The target is DNA-directed RNA polymerase subunit Rpo5 from unclassified Theionarchaea, possibly just one domain of it.

Target sequence: MKFDPTHHEIVPEHIKLEDEEVEKLLKDYDITKDKLPLIKVTDPIVKAIGAKPGQVLKIVRKGSPAGEAVAYRLVVK

Starting nanobody, numbered sequentially along the chain: QVQLVESGGGSVQAGGSLRLSCAASGSIRSFSLVGWFRQAPGKEREGVAALDIGIEYAYYADSVKGRFTVSLDNAKNTVYLQMNSLKPEDTALYYCAATTIFSSEPLRPEYYDYWGQGTQVTVSA

Structure prediction before any mutation:
Amino acid sequence: MKFDPTHHEIVPEHIKLEDEEVEKLLKDYDITKDKLPLIKVTDPIVKAIGAKPGQVLKIVRKGSPAGEAVAYRLVVK
Amino acid sequence: QVQLVESGGGSVQAGGSLRLSCAASGSIRSFSLVGWFRQAPGKEREGVAALDIGIEYAYYADSVKGRFTVSLDNAKNTVYLQMNSLKPEDTALYYCAATTIFSSEPLRPEYYDYWGQGTQVTVSA
Repeated sequence: MKFDPTHHEIVPEHIKLEDEEVEKLLKDYDITKDKLPLIKVTDPIVKAIGAKPGQVLKIVRKGSPAGEAVAYRLVVK
Repeated sequence: QVQLVESGGGSVQAGGSLRLSCAASGSIRSFSLVGWFRQAPGKEREGVAALDIGIEYAYYADSVKGRFTVSLDNAKNTVYLQMNSLKPEDTALYYCAATTIFSSEPLRPEYYDYWGQGTQVTVSA
């Protein structure tokens, strides 16, 4: 199945990362938290999953058999 | 300093197609969301479509689902809005907008910081 960005897929899954997972992510990419893309704590998705400022979310969109898309976002006030 | 420039607007008969382009002066990948908005005379600006740049996940207003497609061309640093099966009620000034902070309500214009000047789309019966 070809990847089709216009396909109406399930809303991307938002997963709170544990502190150890965040440390590994930052080390593996040789970056600091302030380099991550941001999402506000007031965002409805952040409220729904109970995430707090300073936590990092992993966003996963499952797509075609060609693979999944993954992004990371830092929750900020 | 980032500028967004829309192009591809014009006049078309109902049932026709147009493709709008949104080119960024800086890297489009620096944004979290790029959205398309429209405003008809006497109406409020409304969200049409938006793209989560990081995962290329698209959001659409109910009124355009199945007819409009938003996409990203990284090589050209451009976001497109393909508009098919156009209707007279699609007539509006279309804006490209962007933001660096993600919102799960990406069709709301108040979450966007950068705006283009707009490109006119006119659909005749």

All structures and binding outcomes here are computer predictions, not measurements.

Q: What does Glu56Gly/Tyr57Leu/Arg108Lys do? In the binder's CDR2, Glu56 grazes the target's Arg61, and Tyr57 lies against its Glu9, Val11, Pro12 and Arg61. Arg108 in CDR3 has no steady contact.

A: Predicted affinity increases, and this variant becomes the current lead. Gly56 makes a backbone hydrogen bond to the target's Arg61, Leu57 keeps the Pro12 and Arg61 contacts, and Lys108 stays clear. Glycine's flexibility may allow the new bond, though no substitution is tested alone.

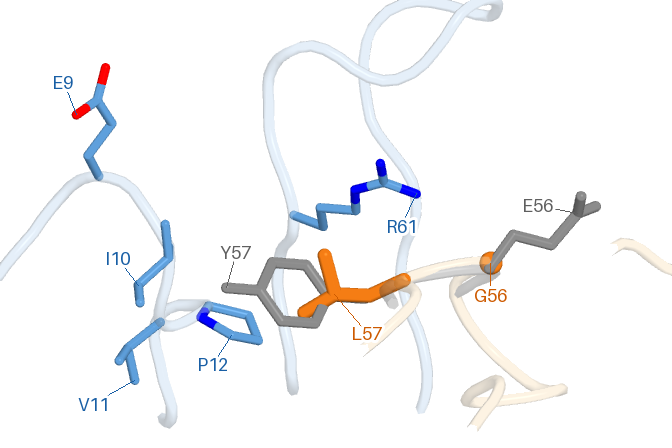
Tyr57Leu and Glu56Gly near the target's Glu9, Pro12 and Arg61, with old side chains gray, new ones orange and target residues blue. Dashes in these pictures mark polar contacts in a single prediction; the discussion ignores those that don't recur across predictions.

Q: What about Ser103Asn/Tyr111Glu in CDR3? Ser103 brushes the target's Asp43, while Tyr111 has no lasting contact.

A: This is expected to be a much weaker binder, and the lead stands. No reliable pose emerges, and the sparse original contacts do not explain why.

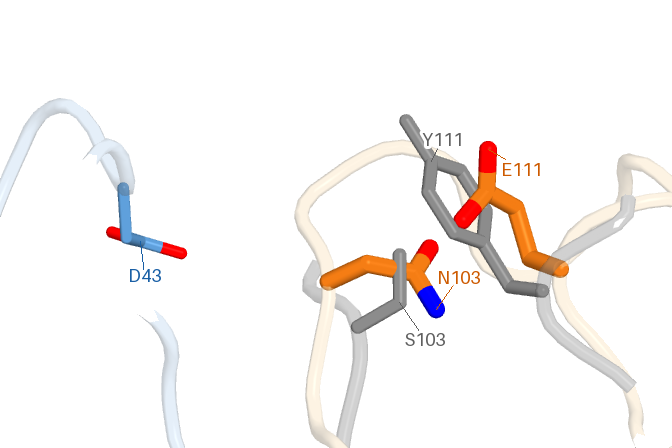
Ser103Asn and Tyr111Glu with the target's Asp43.

Q: How does Phe102Met/Ser104Leu fare? In CDR3, Phe102 forms a backbone-to-backbone hydrogen bond with the target's Leu38 and rests on its Ile39 and Arg73. Ser104 hydrogen-bonds to the target's Asp43 through both backbone and side chain, and touches its Ile45.

A: Predicted affinity is far lower, with no trustworthy placement of the binder. Losing either the flat aromatic ring or the hydroxyl beside an aspartate could be responsible.

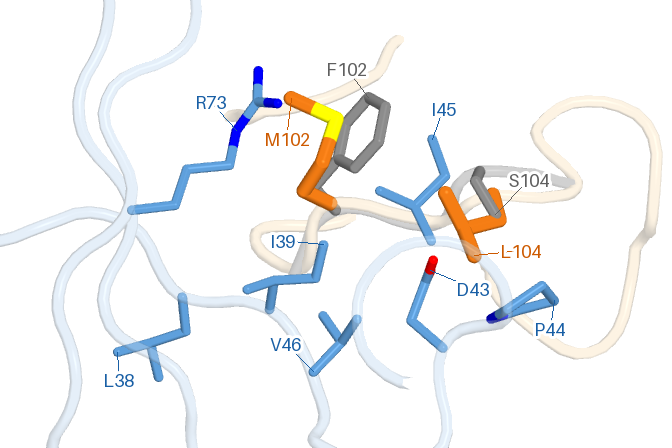
Phe102Met and Ser104Leu, overlaid on the lead's pose, near the target's Leu38, Ile39, Asp43 and Arg73.

Q: What happens with Gly54Ala/Ser103Asn? Gly54 in CDR2 just reaches the target's Ala71, and Ser103 skims its Asp43.

A: Predicted affinity is higher, so both substitutions carry forward. Asn103 hydrogen-bonds to the target's Asp43 and Ala54 lightly touches its Ala71 and Arg73, while the binder's Ile55 loses contact with the target's Ile59. The amide's longer reach or a stiffer CDR2 may help. Asn103 is evidently tolerated in this combination.

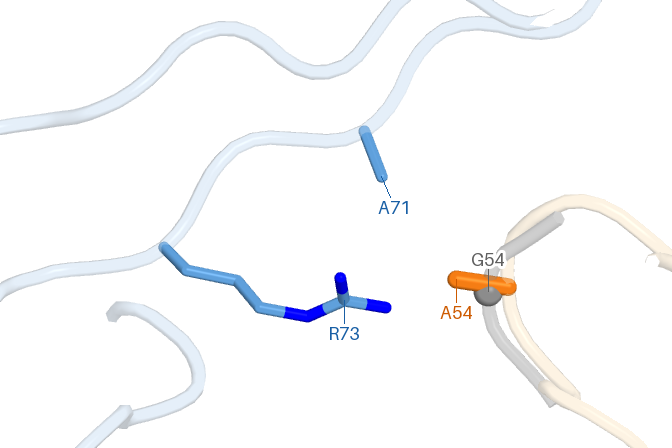
Gly54Ala beside the target's Ala71 and Arg73.

Q: What follows from Asp52Arg/Leu57Trp in CDR2? Asp52 forms a salt bridge with the target's Arg73, and Leu57 sits against its Pro12 and Arg61.

A: Predicted affinity decreases sharply, and the complex cannot be modelled with confidence. Arginine would replace an attraction to the target's Arg73 with repulsion, and tryptophan may be too large.

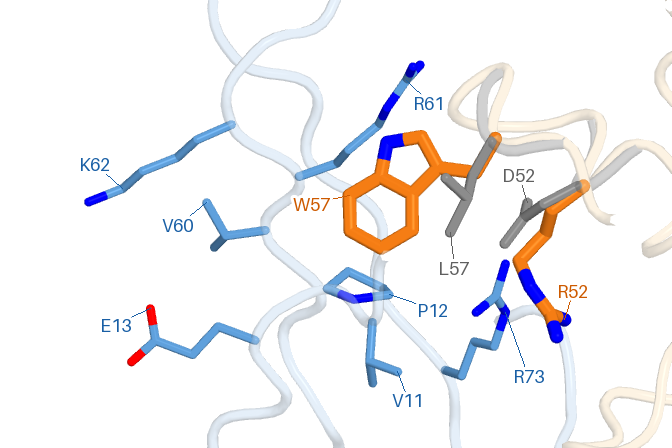
Asp52Arg and Leu57Trp, overlaid on the lead's pose, near the target's Pro12, Arg61 and Arg73.

Q: How about Ser32Glu/Phe102Trp/Glu105Arg? Ser32 in CDR1 grazes the target's Pro37, Phe102 engages its Leu38, Ile39 and Arg73, and Glu105 in CDR3 leans on its Pro44.

A: A far weaker binder is expected, and its position is uncertain. Tryptophan may overfill the phenylalanine site, but the two charge changes could also matter.

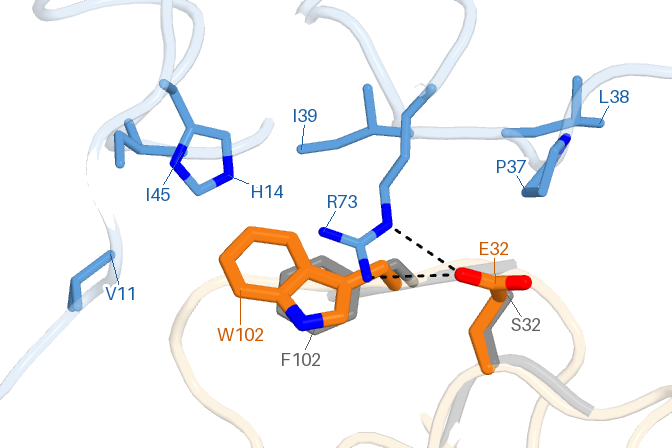
Phe102Trp and Ser32Glu near the target's Pro37, Leu38, Ile39 and Arg73.

Q: What does Lys108Asp do at a CDR3 position with no steady target contact?

A: Predicted affinity is lower, so Lys108 stays. Asp108 makes no lasting contact either, which leaves the result unexplained. Reversing the charge might affect the loop's shape or longer-range electrostatics.

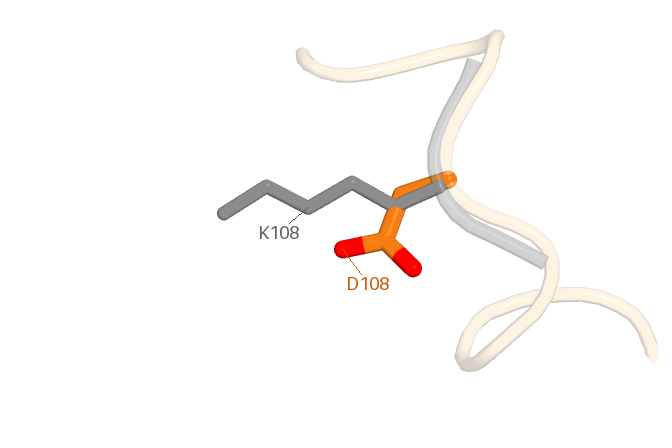
Lys108Asp, with no target residue close enough to draw.

Q: What comes of Leu57Phe/Asn103Asp? Leu57 rests on the target's Pro12 and Arg61, and Asn103 hydrogen-bonds to its Asp43.

A: Predicted affinity falls steeply, with no dependable pose. Asp103 would put a negative charge beside the target's Asp43. That seems a likelier cause than the ring at 57, since the starting design accommodates tyrosine there.

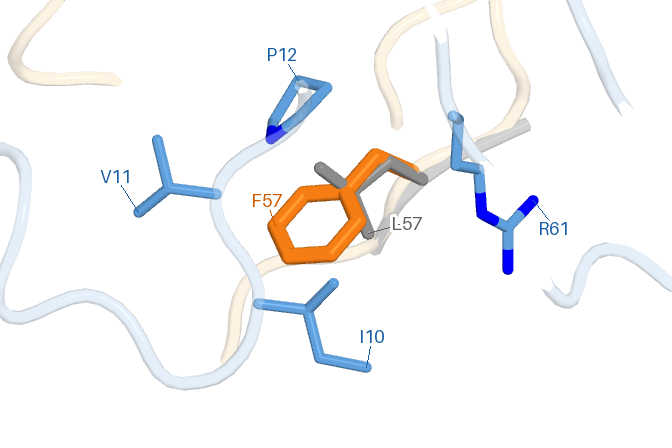
Leu57Phe, overlaid on the lead's pose, near the target's Pro12 and Arg61.

Q: What is the effect of Ala54Tyr? Ala54 makes only glancing contact with the target's Ala71 and Arg73.

A: The variant is expected to bind much more weakly. Tyr54 lies against the target's Pro37 instead, and the binder's Ile55 regains contact with the target's Ile59. The ring probably cannot fit where glycine and alanine sit, and may shift CDR2.

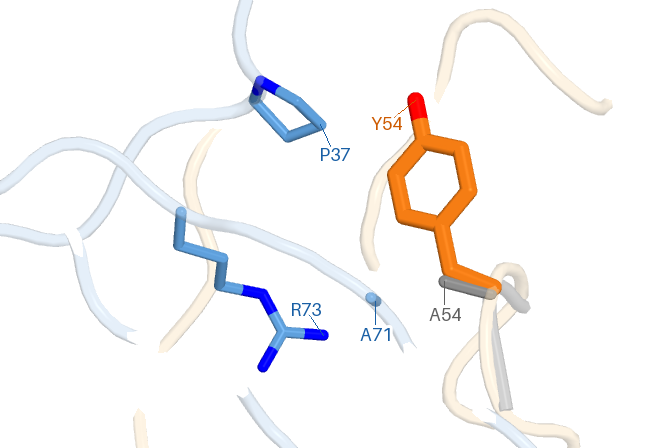
Ala54Tyr with the target's Pro37, Ala71 and Arg73.

Q: How does Ile101Leu fare? Ile101 in CDR3 nestles against the target's Leu38 and Lys40.

A: Predicted affinity is much lower, and no convincing pose is found. The two side chains are isomers, so shape probably matters: isoleucine branches next to the backbone and favors the extended conformation that may position the binder's Phe102.

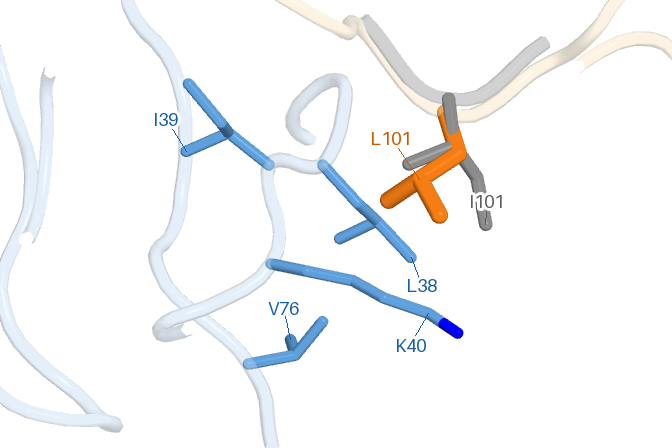
Ile101Leu near the target's Leu38, Ile39 and Lys40.

Q: What does Pro106Ala do at a CDR3 position with no steady target contact?

A: Predicted affinity increases, making this the current lead. Ala106 also stays off the target, so contacts do not account for the gain. Removing proline's constraint may let the loop settle better.

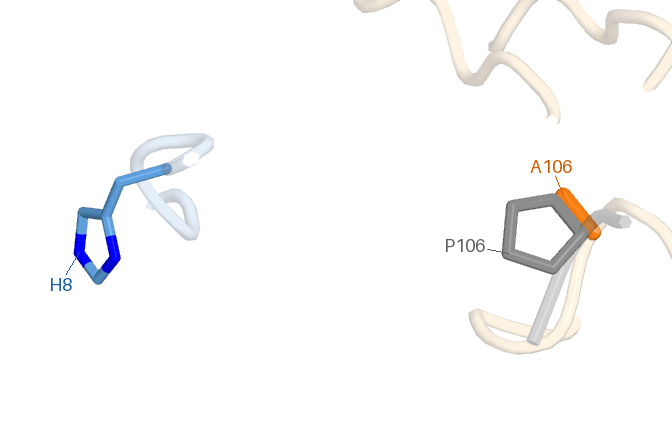
Pro106Ala with the target's His8.

Q: What about Ala58Pro/Asn103Asp/Ser104Thr? Ala58 in CDR2 brushes the target's Glu9. Asn103 now only grazes the target's Asp43 and Pro44, while Ser104 hydrogen-bonds to its Asp43 and touches its Ile45.

A: This should be a far weaker binder by prediction, with no settled pose. Asp103 again brings like charges together, and threonine's extra methyl may crowd the hydrogen bonds, but the effects cannot be separated.

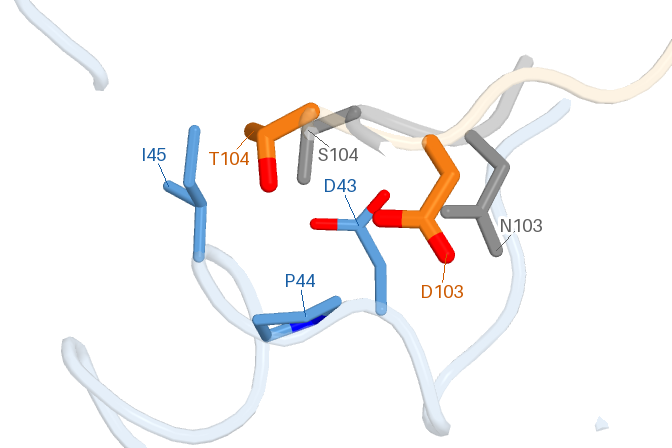
Ser104Thr and Asn103Asp, overlaid on the lead's pose, near the target's Asp43, Pro44 and Ile45.

Q: What happens with Phe102Tyr? Phe102 bonds to the backbone of the target's Leu38 and lies on its Ile39 and Arg73.

A: Predicted affinity decreases, and Phe102 is kept. Tyr102 preserves all these contacts, so the added hydroxyl may carry a cost by being partly buried without a good partner.

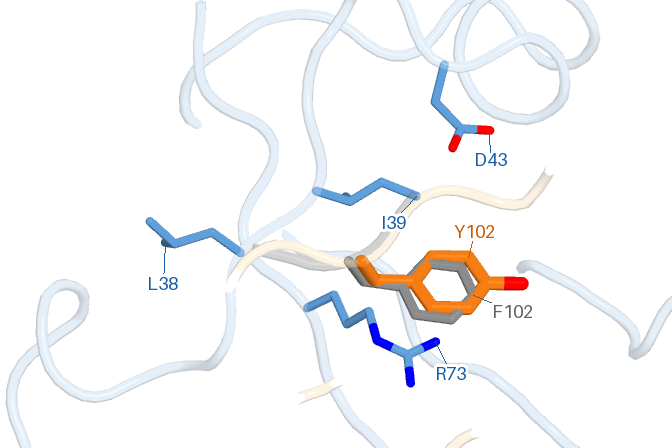
Phe102Tyr among the target's Leu38, Ile39, Asp43 and Arg73.

Q: How does Leu57Ile/Phe102Leu turn out? Leu57 contacts the target's Pro12 and Arg61, and Phe102 its Leu38, Ile39 and Arg73.

A: A much weaker binder is expected, and its placement is unreliable. Leucine may fill the site at 102 less well than a flat ring, though the altered branching at 57 could contribute.

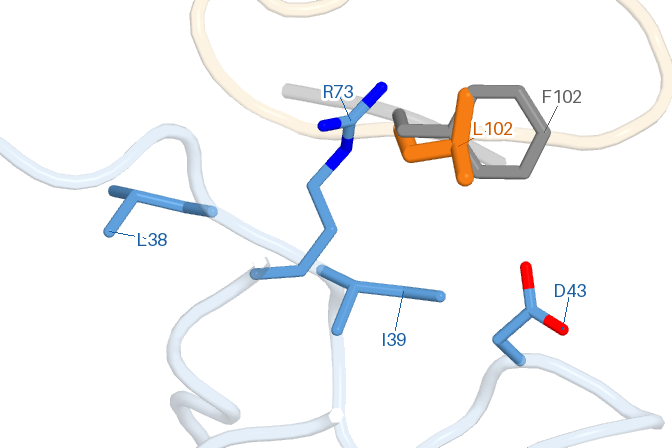
Phe102Leu near the target's Leu38, Ile39 and Arg73.

Q: What does Asp52Glu/Glu105Phe do? Asp52 pairs with the target's Arg73, and Glu105 rests against its Pro44.

A: Predicted affinity is far lower, and no credible complex results. Glutamate keeps the charge at 52 but may be too long for the salt bridge, or phenylalanine may be too bulky at 105.

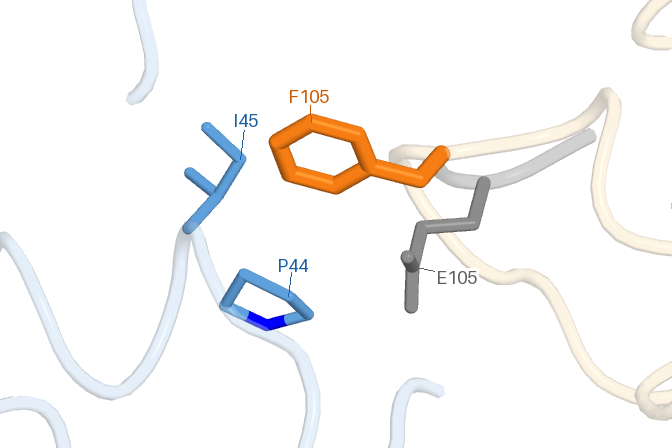
Glu105Phe near the target's Pro44 and Ile45.

Q: What comes of Ala58Pro/Tyr111Glu? Ala58 skims the target's Glu9, and Tyr111 has no lasting contact.

A: This variant is expected to be a stronger binder and becomes the current lead. Glu111 forms a salt bridge with the target's Lys40, and Pro58 grazes its Glu9 and Arg61. The binder's Phe102 adds a backbone bond to the target's Lys40 and Asn103 packs against its Asp43, while Ser104 loses contact with its Ile45. The new charge pair plausibly steadies CDR3, though proline may help too. Both substitutions appeared in earlier rejected variants, so context matters.

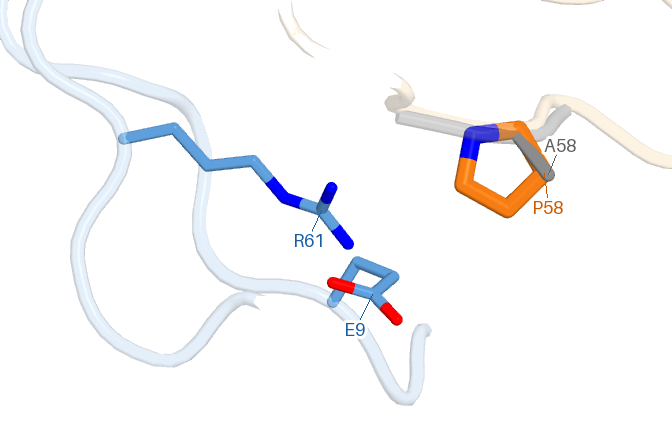
Ala58Pro near the target's Glu9 and Arg61.

Q: What about Ile55Glu/Leu57His/Glu105Leu? Ile55 in CDR2 lies against the target's Pro12, Arg61 and Ala69, with a backbone hydrogen bond to that arginine. Leu57 also touches the target's Pro12 and Arg61, and Glu105 its Pro44.

A: Predicted affinity decreases greatly, and the pose is uncertain, so the lead stands. Polar side chains at 55 and 57 probably suit this largely nonpolar patch poorly, though Leu105 may share the blame.

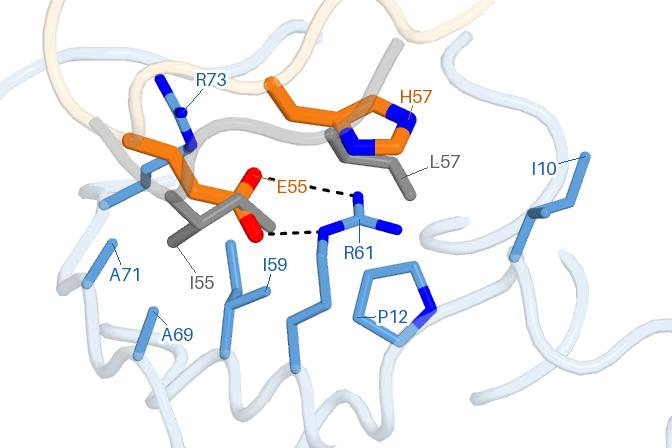
Ile55Glu and Leu57His near the target's Pro12, Arg61 and Ala69.

The best design overall carries Gly54Ala/Glu56Gly/Tyr57Leu/Ala58Pro/Ser103Asn/Pro106Ala/Arg108Lys/Tyr111Glu. Its interface is modelled with confidence, and its predicted affinity is far higher than the starting design's.

Final sequence: QVQLVESGGGSVQAGGSLRLSCAASGSIRSFSLVGWFRQAPGKEREGVAALDIAIGLPYYADSVKGRFTVSLDNAKNTVYLQMNSLKPEDTALYYCAATTIFNSEALKPEEYDYWGQGTQVTVSA

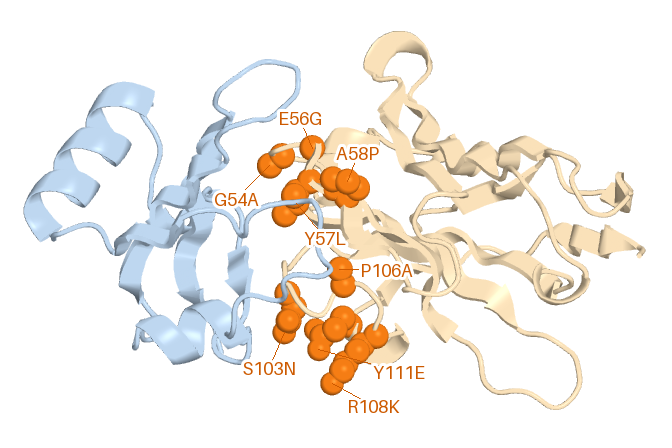
The whole final complex, with the target pale blue, the binder pale orange and side chains that differ from the start as orange spheres.

Q: What does this target want from a binder?

A: In CDR3, the predictions favor isoleucine at 101 and phenylalanine at 102, lying along the target's Leu38 to Lys40 strand with backbone hydrogen bonds from 102. They favor neutral polar residues at 103 and 104: in the final model, Asn103 bonds to the target's Thr42 and Ser104 to its Asp43. The binder's Glu105 rests on the target's Pro44, and alanine is preferred to proline at 106.

In CDR2, they favor a small residue at 54, hydrophobic side chains at 55 and 57 against the target's Pro12 and Arg61, and glycine at 56, with the backbones of 55 and 56 bonding to that arginine. Two acidic binder residues complete the interface, Asp52 meeting the target's Arg73 and Glu111 its Lys40.

Single substitutions argue against tyrosine at 54 or 102, leucine at 101 and aspartate at 108. Combined variants suggest, less firmly, avoiding aspartate at 103, replacements for Asp52 or Ser104, other side chains at 102, and polar residues at 55 and 57.